The target is a J domain-containing protein from Treponema.

Target sequence: MIKKDDNYALLGISPEASVAEIKTAFRKKAKLHHPDLIQYKTGEEKEKSESAMRLLLNAYQNILKEKTNSENPFDYFDFFSKKNPAESFDYRLWLLKKTDYESRAKLIFFDLFHGLEQSAVEEYNKRRSEAGGFYLSKYFNREDFMDCGFVLAEDLYFRGEYYESFLLLEEIFYLEKQKPYFKHFFPEVTDLIKSIIIDKLHRYVEDELAIDCYEAALELGFKKVDRANILKRMSEIYYRFGDSYKASQYVNEAMKLNPKLRGIKIIQNQLENHYDYN

Starting binder sequence: MDFVDFDPDDPNDEFFQAAKEALKPLLDGINIKNYPEKYQKYVERLRSEGLSEEEILDKLADYVFFHLGLR

Folding the sequences together gives this model.
Amino acid sequence: MIKKDDNYALLGISPEASVAEIKTAFRKKAKLHHPDLIQYKTGEEKEKSESAMRLLLNAYQNILKEKTNSENPFDYFDFFSKKNPAESFDYRLWLLKKTDYESRAKLIFFDLFHGLEQSAVEEYNKRRSEAGGFYLSKYFNREDFMDCGFVLAEDLYFRGEYYESFLLLEEIFYLEKQKPYFKHFFPEVTDLIKSIIIDKLHRYVEDELAIDCYEAALELGFKKVDRANILKRMSEIYYRFGDSYKASQYVNEAMKLNPKLRGIKIIQNQLENHYDYN
Amino acid sequence: MDFVDFDPDDPNDEFFQAAKEALKPLLDGINIKNYPEKYQKYVERLRSEGLSEEEILDKLADYVFFHLGLR
Repeated sequence: MIKKDDNYALLGISPEASVAEIKTAFRKKAKLHHPDLIQYKTGEEKEKSESAMRLLLNAYQNILKEKTNSENPFDYFDFFSKKNPAESFDYRLWLLKKTDYESRAKLIFFDLFHGLEQSAVEEYNKRRSEAGGFYLSKYFNREDFMDCGFVLAEDLYFRGEYYESFLLLEEIFYLEKQKPYFKHFFPEVTDLIKSIIIDKLHRYVEDELAIDCYEAALELGFKKVDRANILKRMSEIYYRFGDSYKASQYVNEAMKLNPKLRGIKIIQNQLENHYDYN
Repeated sequence: MDFVDFDPDDPNDEFFQAAKEALKPLLDGINIKNYPEKYQKYVERLRSEGLSEEEILDKLADYVFFHLGLR
């Protein structure tokens, strides 16, 4: 017998948690019990993990159902006293019949929270590749976009799609600054942004896209050490573009912020040899 | 722009139309005190965009189902 507070306690979250926080908490705890990680355990340990996974899934599903039931206007009007409308209506099928971008955005949201993350990412990538101007934030209110957008950005990040992940996280960053919603959960946003900007862009994203992300990142309030690293990466990209003047400016700014910046000597040597020629 | 065509033989479509009828009082402003503010703001936004009342009702019903159990 699991009480309401026990579901939240099992996930390690408060009852006031956003659905993005609920999903993230579930994902983190479920990772410990994933079949790939437990396949080498003994029968007793394996059964214990499988039982814990079932409890986690049940807690997650019950919390989401509770959150949606609190917003049911049909209870006010005694609309279907015998049946729950959500149980009688196949909403996913309804969305699939539609071709407009708003319906596709809602399908992405639905799939992200119902274990169809790959389908959600594929739909998102398809719509983003089209000329029609698909932007997830256009089709949701602020809080629904922040919830959907963060979970999607997380899934994009884990699939190595760092540019699209950053674009969503940047929108969420500014929305939170205008009016806090994630609050104590907001570090999950900024931690992913930092990982993308500091760790991922220079390895996995082409220069033309990465430079746009680095330039945007300078406005996000990074500490001096991290801003210096960003400026160093920008200098490397501008050097490859053939703009040694901008590259030199960014090196100088980076050194001003962090005189002990690691890895700066390579670009400094390249610029000294190039600049002395001219 | 494109609404889903009603199929009277599809129970899903019939249920959706019944839901729309139940939501009509919200467009008329009846009992708005006890209705979640998000739906009222949604209707107001759609009116400001110039949608017809029938278009608004269709979108409102879809928006309610989005929130009912689809997270």

All the structures and outcomes here are computational predictions, judged at the binding interface rather than measured.

Our first candidate mutates the starting binder, our initial reference, from F to I at position 16, A to V at 22, F to Y at 66 and L to H at 70. Computed binding goes down sharply. The model cannot place it reliably, so we reason from the old contacts. All four residues touched target aromatics, including F109 for binder F66 and F110 for binder L70. Adding polar groups there may be costly, but no single mutation can be blamed.

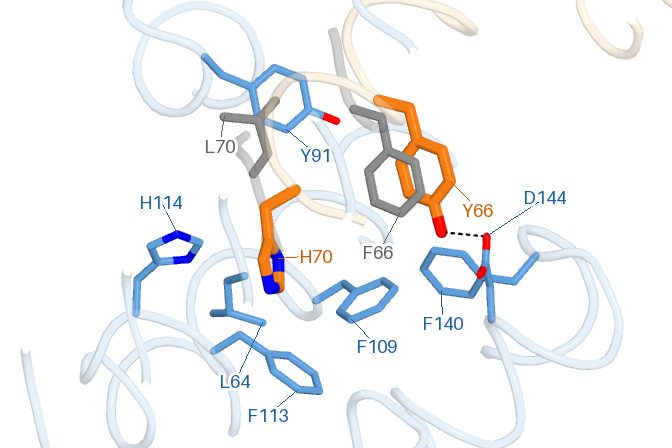
F to Y at 66 and L to H at 70 near target F109 and F113, with old side chains gray, new ones orange and target residues blue. The close-ups each come from a single predicted structure, whose polar contacts are dashed; some don't hold up in repeat predictions, and the text doesn't count them.

Next come F to L at position 16, A to I at 19, D to E at 62 and L to Y at 70. This candidate scores far below the reference, with no dependable pose. Binder A19 lay against target F74 and F79, while binder D62 formed salt bridges with target K98 and K106. Longer side chains might fit neither spot.

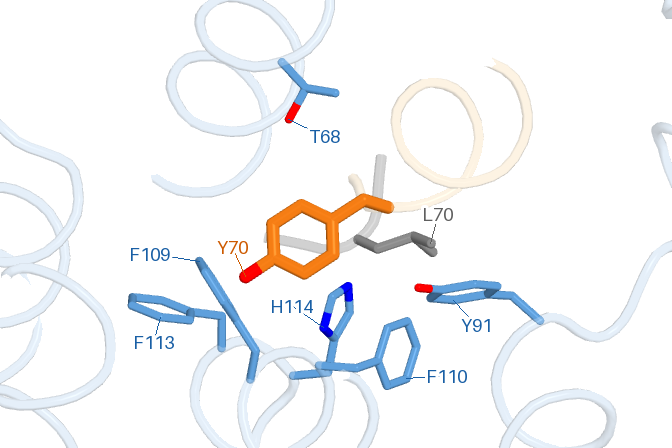
L to Y at 70, with target F109, F110 and F113.

Now take A to P at position 19 with G to A at 69. Predicted binding is greatly reduced, and the placement is uncertain. Binder G69 only grazed target H114. Position 19 lies in the first helix, where proline, lacking a backbone amide hydrogen, could distort the surface facing target F74.

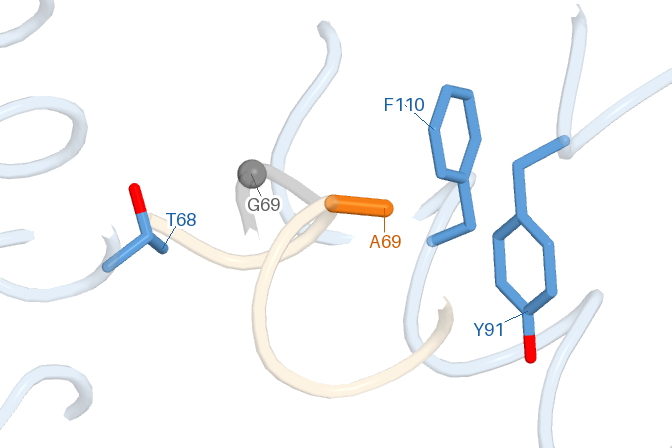
G to A at 69, overlaid on the reference pose beside target T68, Y91 and F110.

A single mutation, N to D at position 34, underperforms in silico. The asparagine, in a binder loop, rested on target Y76. No trustworthy pose emerges, but aspartate is almost the same shape, so a negative charge beside that ring is a plausible cause.

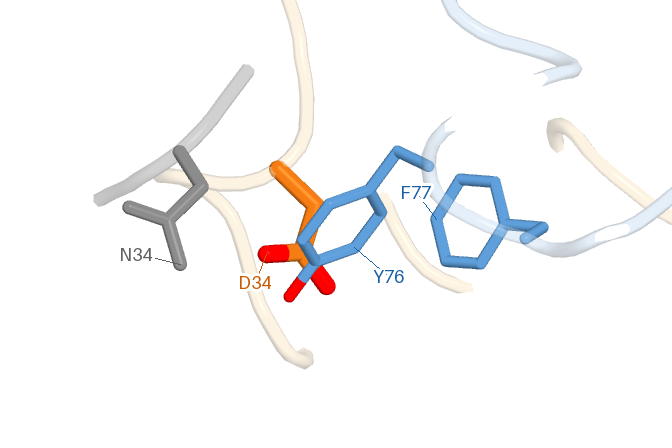
N to D at 34, overlaid on the reference pose near target Y76 and F77.

With K to H at position 38 and V to T at 64, the candidate comes out behind in the prediction, without a clear pose. Binder K38 paired with target E71, and mostly neutral histidine would replace it poorly. Threonine, meanwhile, brings a hydroxyl to where binder V64 met the nonpolar target P73 and F74. Either could matter.

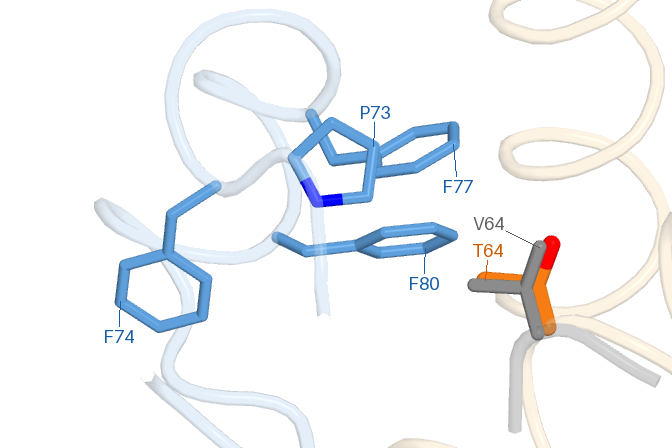
V to T at 64, facing target P73 and F74.

We then try N to S at position 34, D to E at 62, F to V at 65 and L to P at 68. Computed binding falls steeply, and the pose is unresolved. Binder F65 nestled among target F74, F89 and Y91, a space valine would probably underfill. Proline could also disrupt the third helix where binder L68 met target N72 and F74.

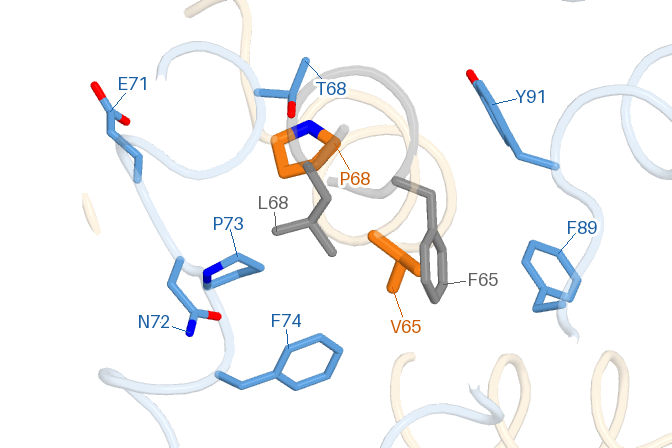
L to P at 68 and F to V at 65, with target N72, F74, F89 and Y91.

On its own, K to F at position 59 scores far below the reference. The lysine, in the third helix, formed a salt bridge with target E102. Although the variant cannot be placed with confidence, the likely lesson is that an uncharged ring makes a poor partner for that carboxylate.

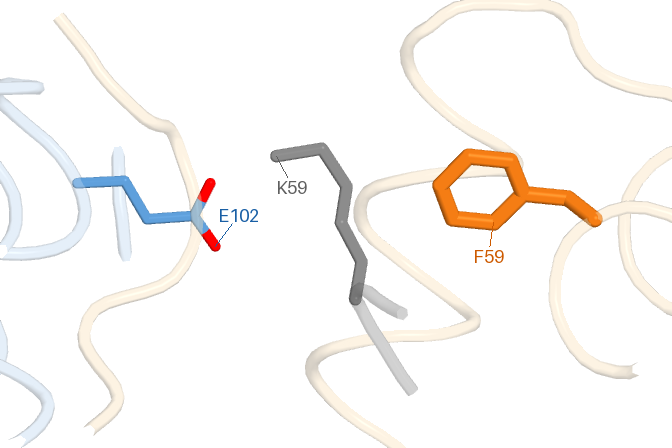
K to F at 59, overlaid on the reference pose beside target E102.

The next candidate pairs F to W at position 6 with G to A at 69. It outperforms the starting design in silico and becomes the reference. Neither side chain at 6 touches the target consistently. Binder A69, however, now meets target Y91 and F110 and makes a backbone hydrogen bond to target H114. Binder D62 also gains hydrogen bonds to target Y91, though binder R71 loses its bridge to target D144. Alanine's methyl group and helical preference offer a reasonable explanation, without excluding a role for tryptophan. They also point to proline as the problem in the earlier pair.

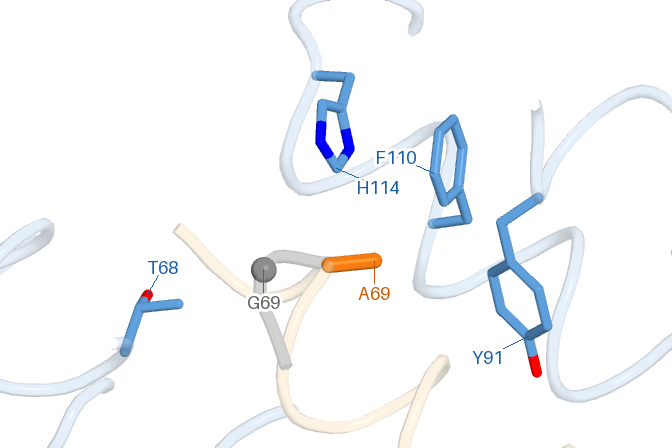
G to A at 69, with target Y91, F110 and H114.

From there, F to V at position 16 and Y to M at 35 send computed binding far down. Binder V16 still touches target F89 and W94, presumably covering less of them than the ring did. Position 35 trades a faint contact with target Y76 for one with target P73. Elsewhere, the salt bridge from binder D13 to target K97 disappears, suggesting the first helix sits less well.

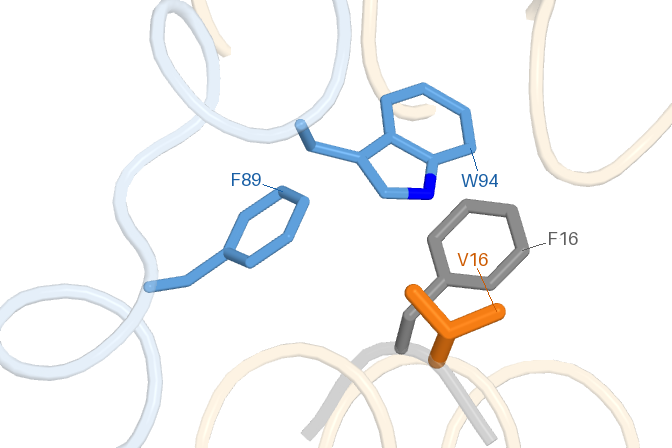
F to V at 16, against target F89 and W94.

Consider L to N at position 23, N to H at 34, Y to L at 35 and L to F at 70. The candidate underperforms badly in silico and has no reliable pose. Asparagine seems ill suited to replace binder L23 against target P73 and F74, and phenylalanine may crowd the spot binder L70 occupied beside target F113 and C148.

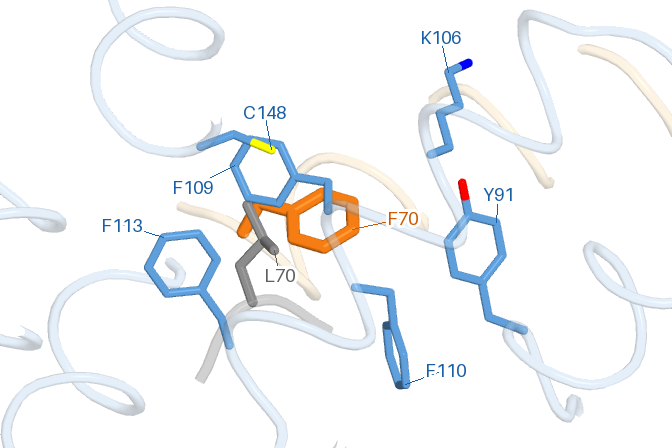
L to F at 70, near target F110, F113 and C148.

Another set combines D to E at position 62, Y to D at 63, A to G at 69 and R to L at 71. Predicted binding is much reduced, again with uncertain placement. Glycine removes the methyl that met target Y91 and F110. Binder Y63 hydrogen bonded to target N141, and a shorter aspartate might fall short while bringing like charge near target D144.

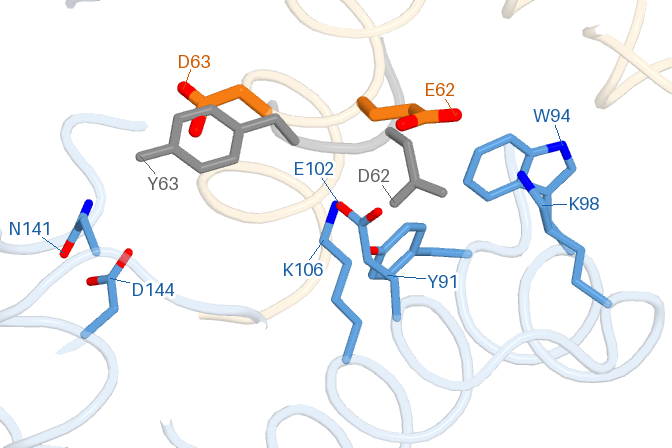
D to E at 62 and Y to D at 63, with target Y91, K106, N141 and D144.

Changing only A to V at position 19 puts the candidate behind in the prediction. Valine keeps target F74 and exchanges target F79 for F80, but binder A22, L23 and I32 lose contact with target F74, P73 and F77, respectively. The extra bulk may nudge its neighbours away, which would fit the earlier isoleucine result too.

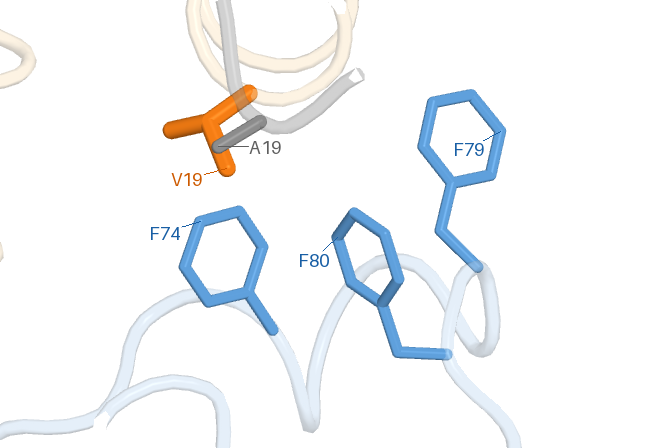
A to V at 19, among target F74, F79 and F80.

Now we mutate D to S at position 10, N to D at 12, F to L at 65 and L to G at 68. This scores well below the reference, a large drop with no credible pose. Serine cannot keep binder D10's salt bridge to target K97, and aspartate lacks the amide with which binder N12 probably bonded to the backbone of target D90. The other two mutations shrink side chains that touched target F74.

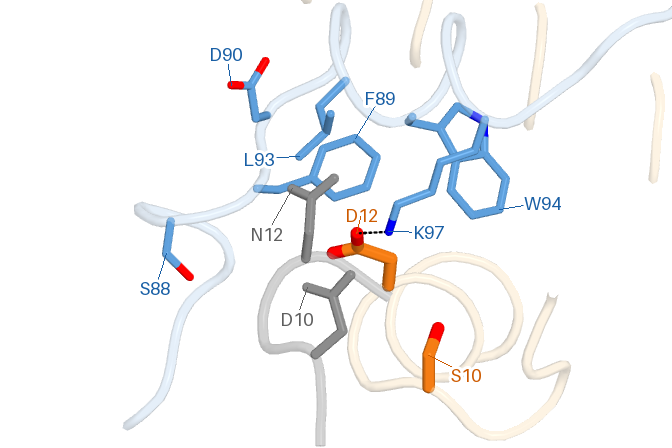
N to D at 12 and D to S at 10, near target F89, D90 and K97.

With K to R at position 38 alone, predicted binding is improved, and this becomes the reference. The salt bridge from the second helix to target E71 survives, and binder L68 now touches that glutamate too, while a few contacts with target F77 and F79 go. Arginine's broad charged group may hold the carboxylate better, though the contacts do not settle it.

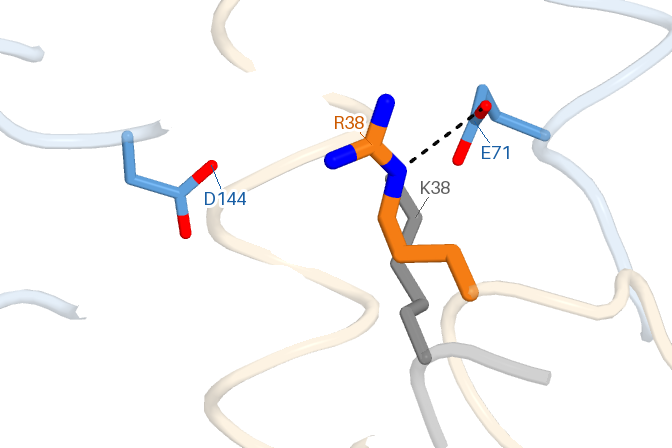
K to R at 38, with target E71 and D144.

D to L at position 13, together with F to R at 15, underperforms in silico. Binder R15 keeps the contacts with target S88 and F89 and adds a hydrogen bond to that serine. Binder L13 touches target W94 but gives up the salt bridge to target K97, perhaps a poor trade. Binder L70 also shifts from target F113 and C148 to F109.

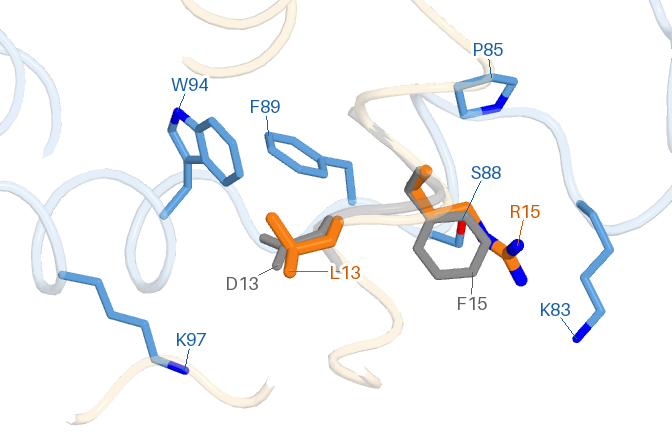
F to R at 15 and D to L at 13, with target S88, F89, W94 and K97.

Then come F to L at position 15, F to M at 16, Y to F at 35 and Y to I at 39. Computed binding drops heavily. The first three keep their partners, but binder I39 merely brushes target E71, where tyrosine hydrogen bonded to it and also lay against target P73. That loss may contribute, as may binder D62 moving close to the like charge of target E102.

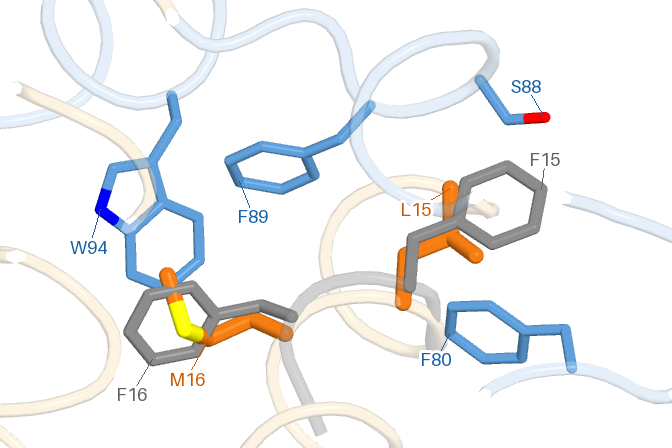
F to L at 15 and F to M at 16, beside target S88, F89 and W94.

We turn to F to R at position 15, Y to F at 42, A to S at 69 and R to L at 71. This candidate comes out ahead in the prediction and is carried forward. Binder R15 still touches target S88 and F89, which makes leucine at 13 the likelier culprit earlier. Position 42 has no consistent target contact. Binder S69 lets go of target Y91 but keeps F110 and the backbone bond to H114. Binder L71 retains target K67 and T68 and adds E71, possibly fitting against their nonpolar portions. The gain cannot be assigned to any one mutation.

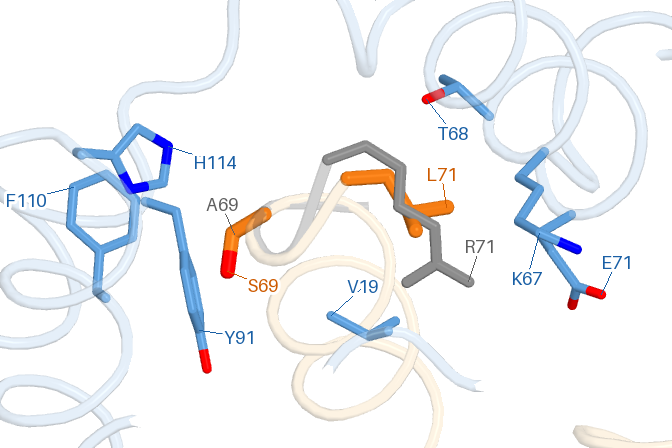
R to L at 71 and A to S at 69, with target K67, T68, E71, F110 and H114.

That last candidate is the overall best, scoring far above the start with a confidently predicted interface. It carries W6, R15, R38, F42, S69 and L71.

Final binder sequence: MDFVDWDPDDPNDERFQAAKEALKPLLDGINIKNYPERYQKFVERLRSEGLSEEEILDKLADYVFFHLSLL

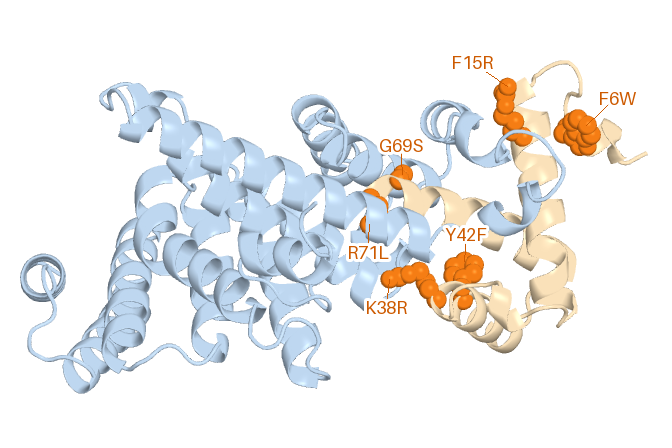
The final complex, with the target pale blue, the binder pale orange and side chains that differ from the start as orange spheres.

So what does this target want? The predictions favor a nonpolar core: binder F16 on target F89 and W94, binder L23 and V64 on target P73 and F74, and binder F65, F66 and L70 against the aromatics that include target Y91, F109 and F113. They favor small residues at binder 19 and 69, alanine at the first and alanine or serine at the second. Around that core, they favor matched polar partners: binder R38 and Y39 with target E71, binder K59 with target E102, binder D10 and D13 with target K97, and binder D62 with target K98 and K106.

The clearest things to avoid, each tested alone, are valine at binder 19, aspartate at 34 and phenylalanine at 59. With less certainty, because these mutations came in groups, the predictions also disfavor helical prolines, glutamate at 62, and giving up the binder's rings at 16, 39 and 65.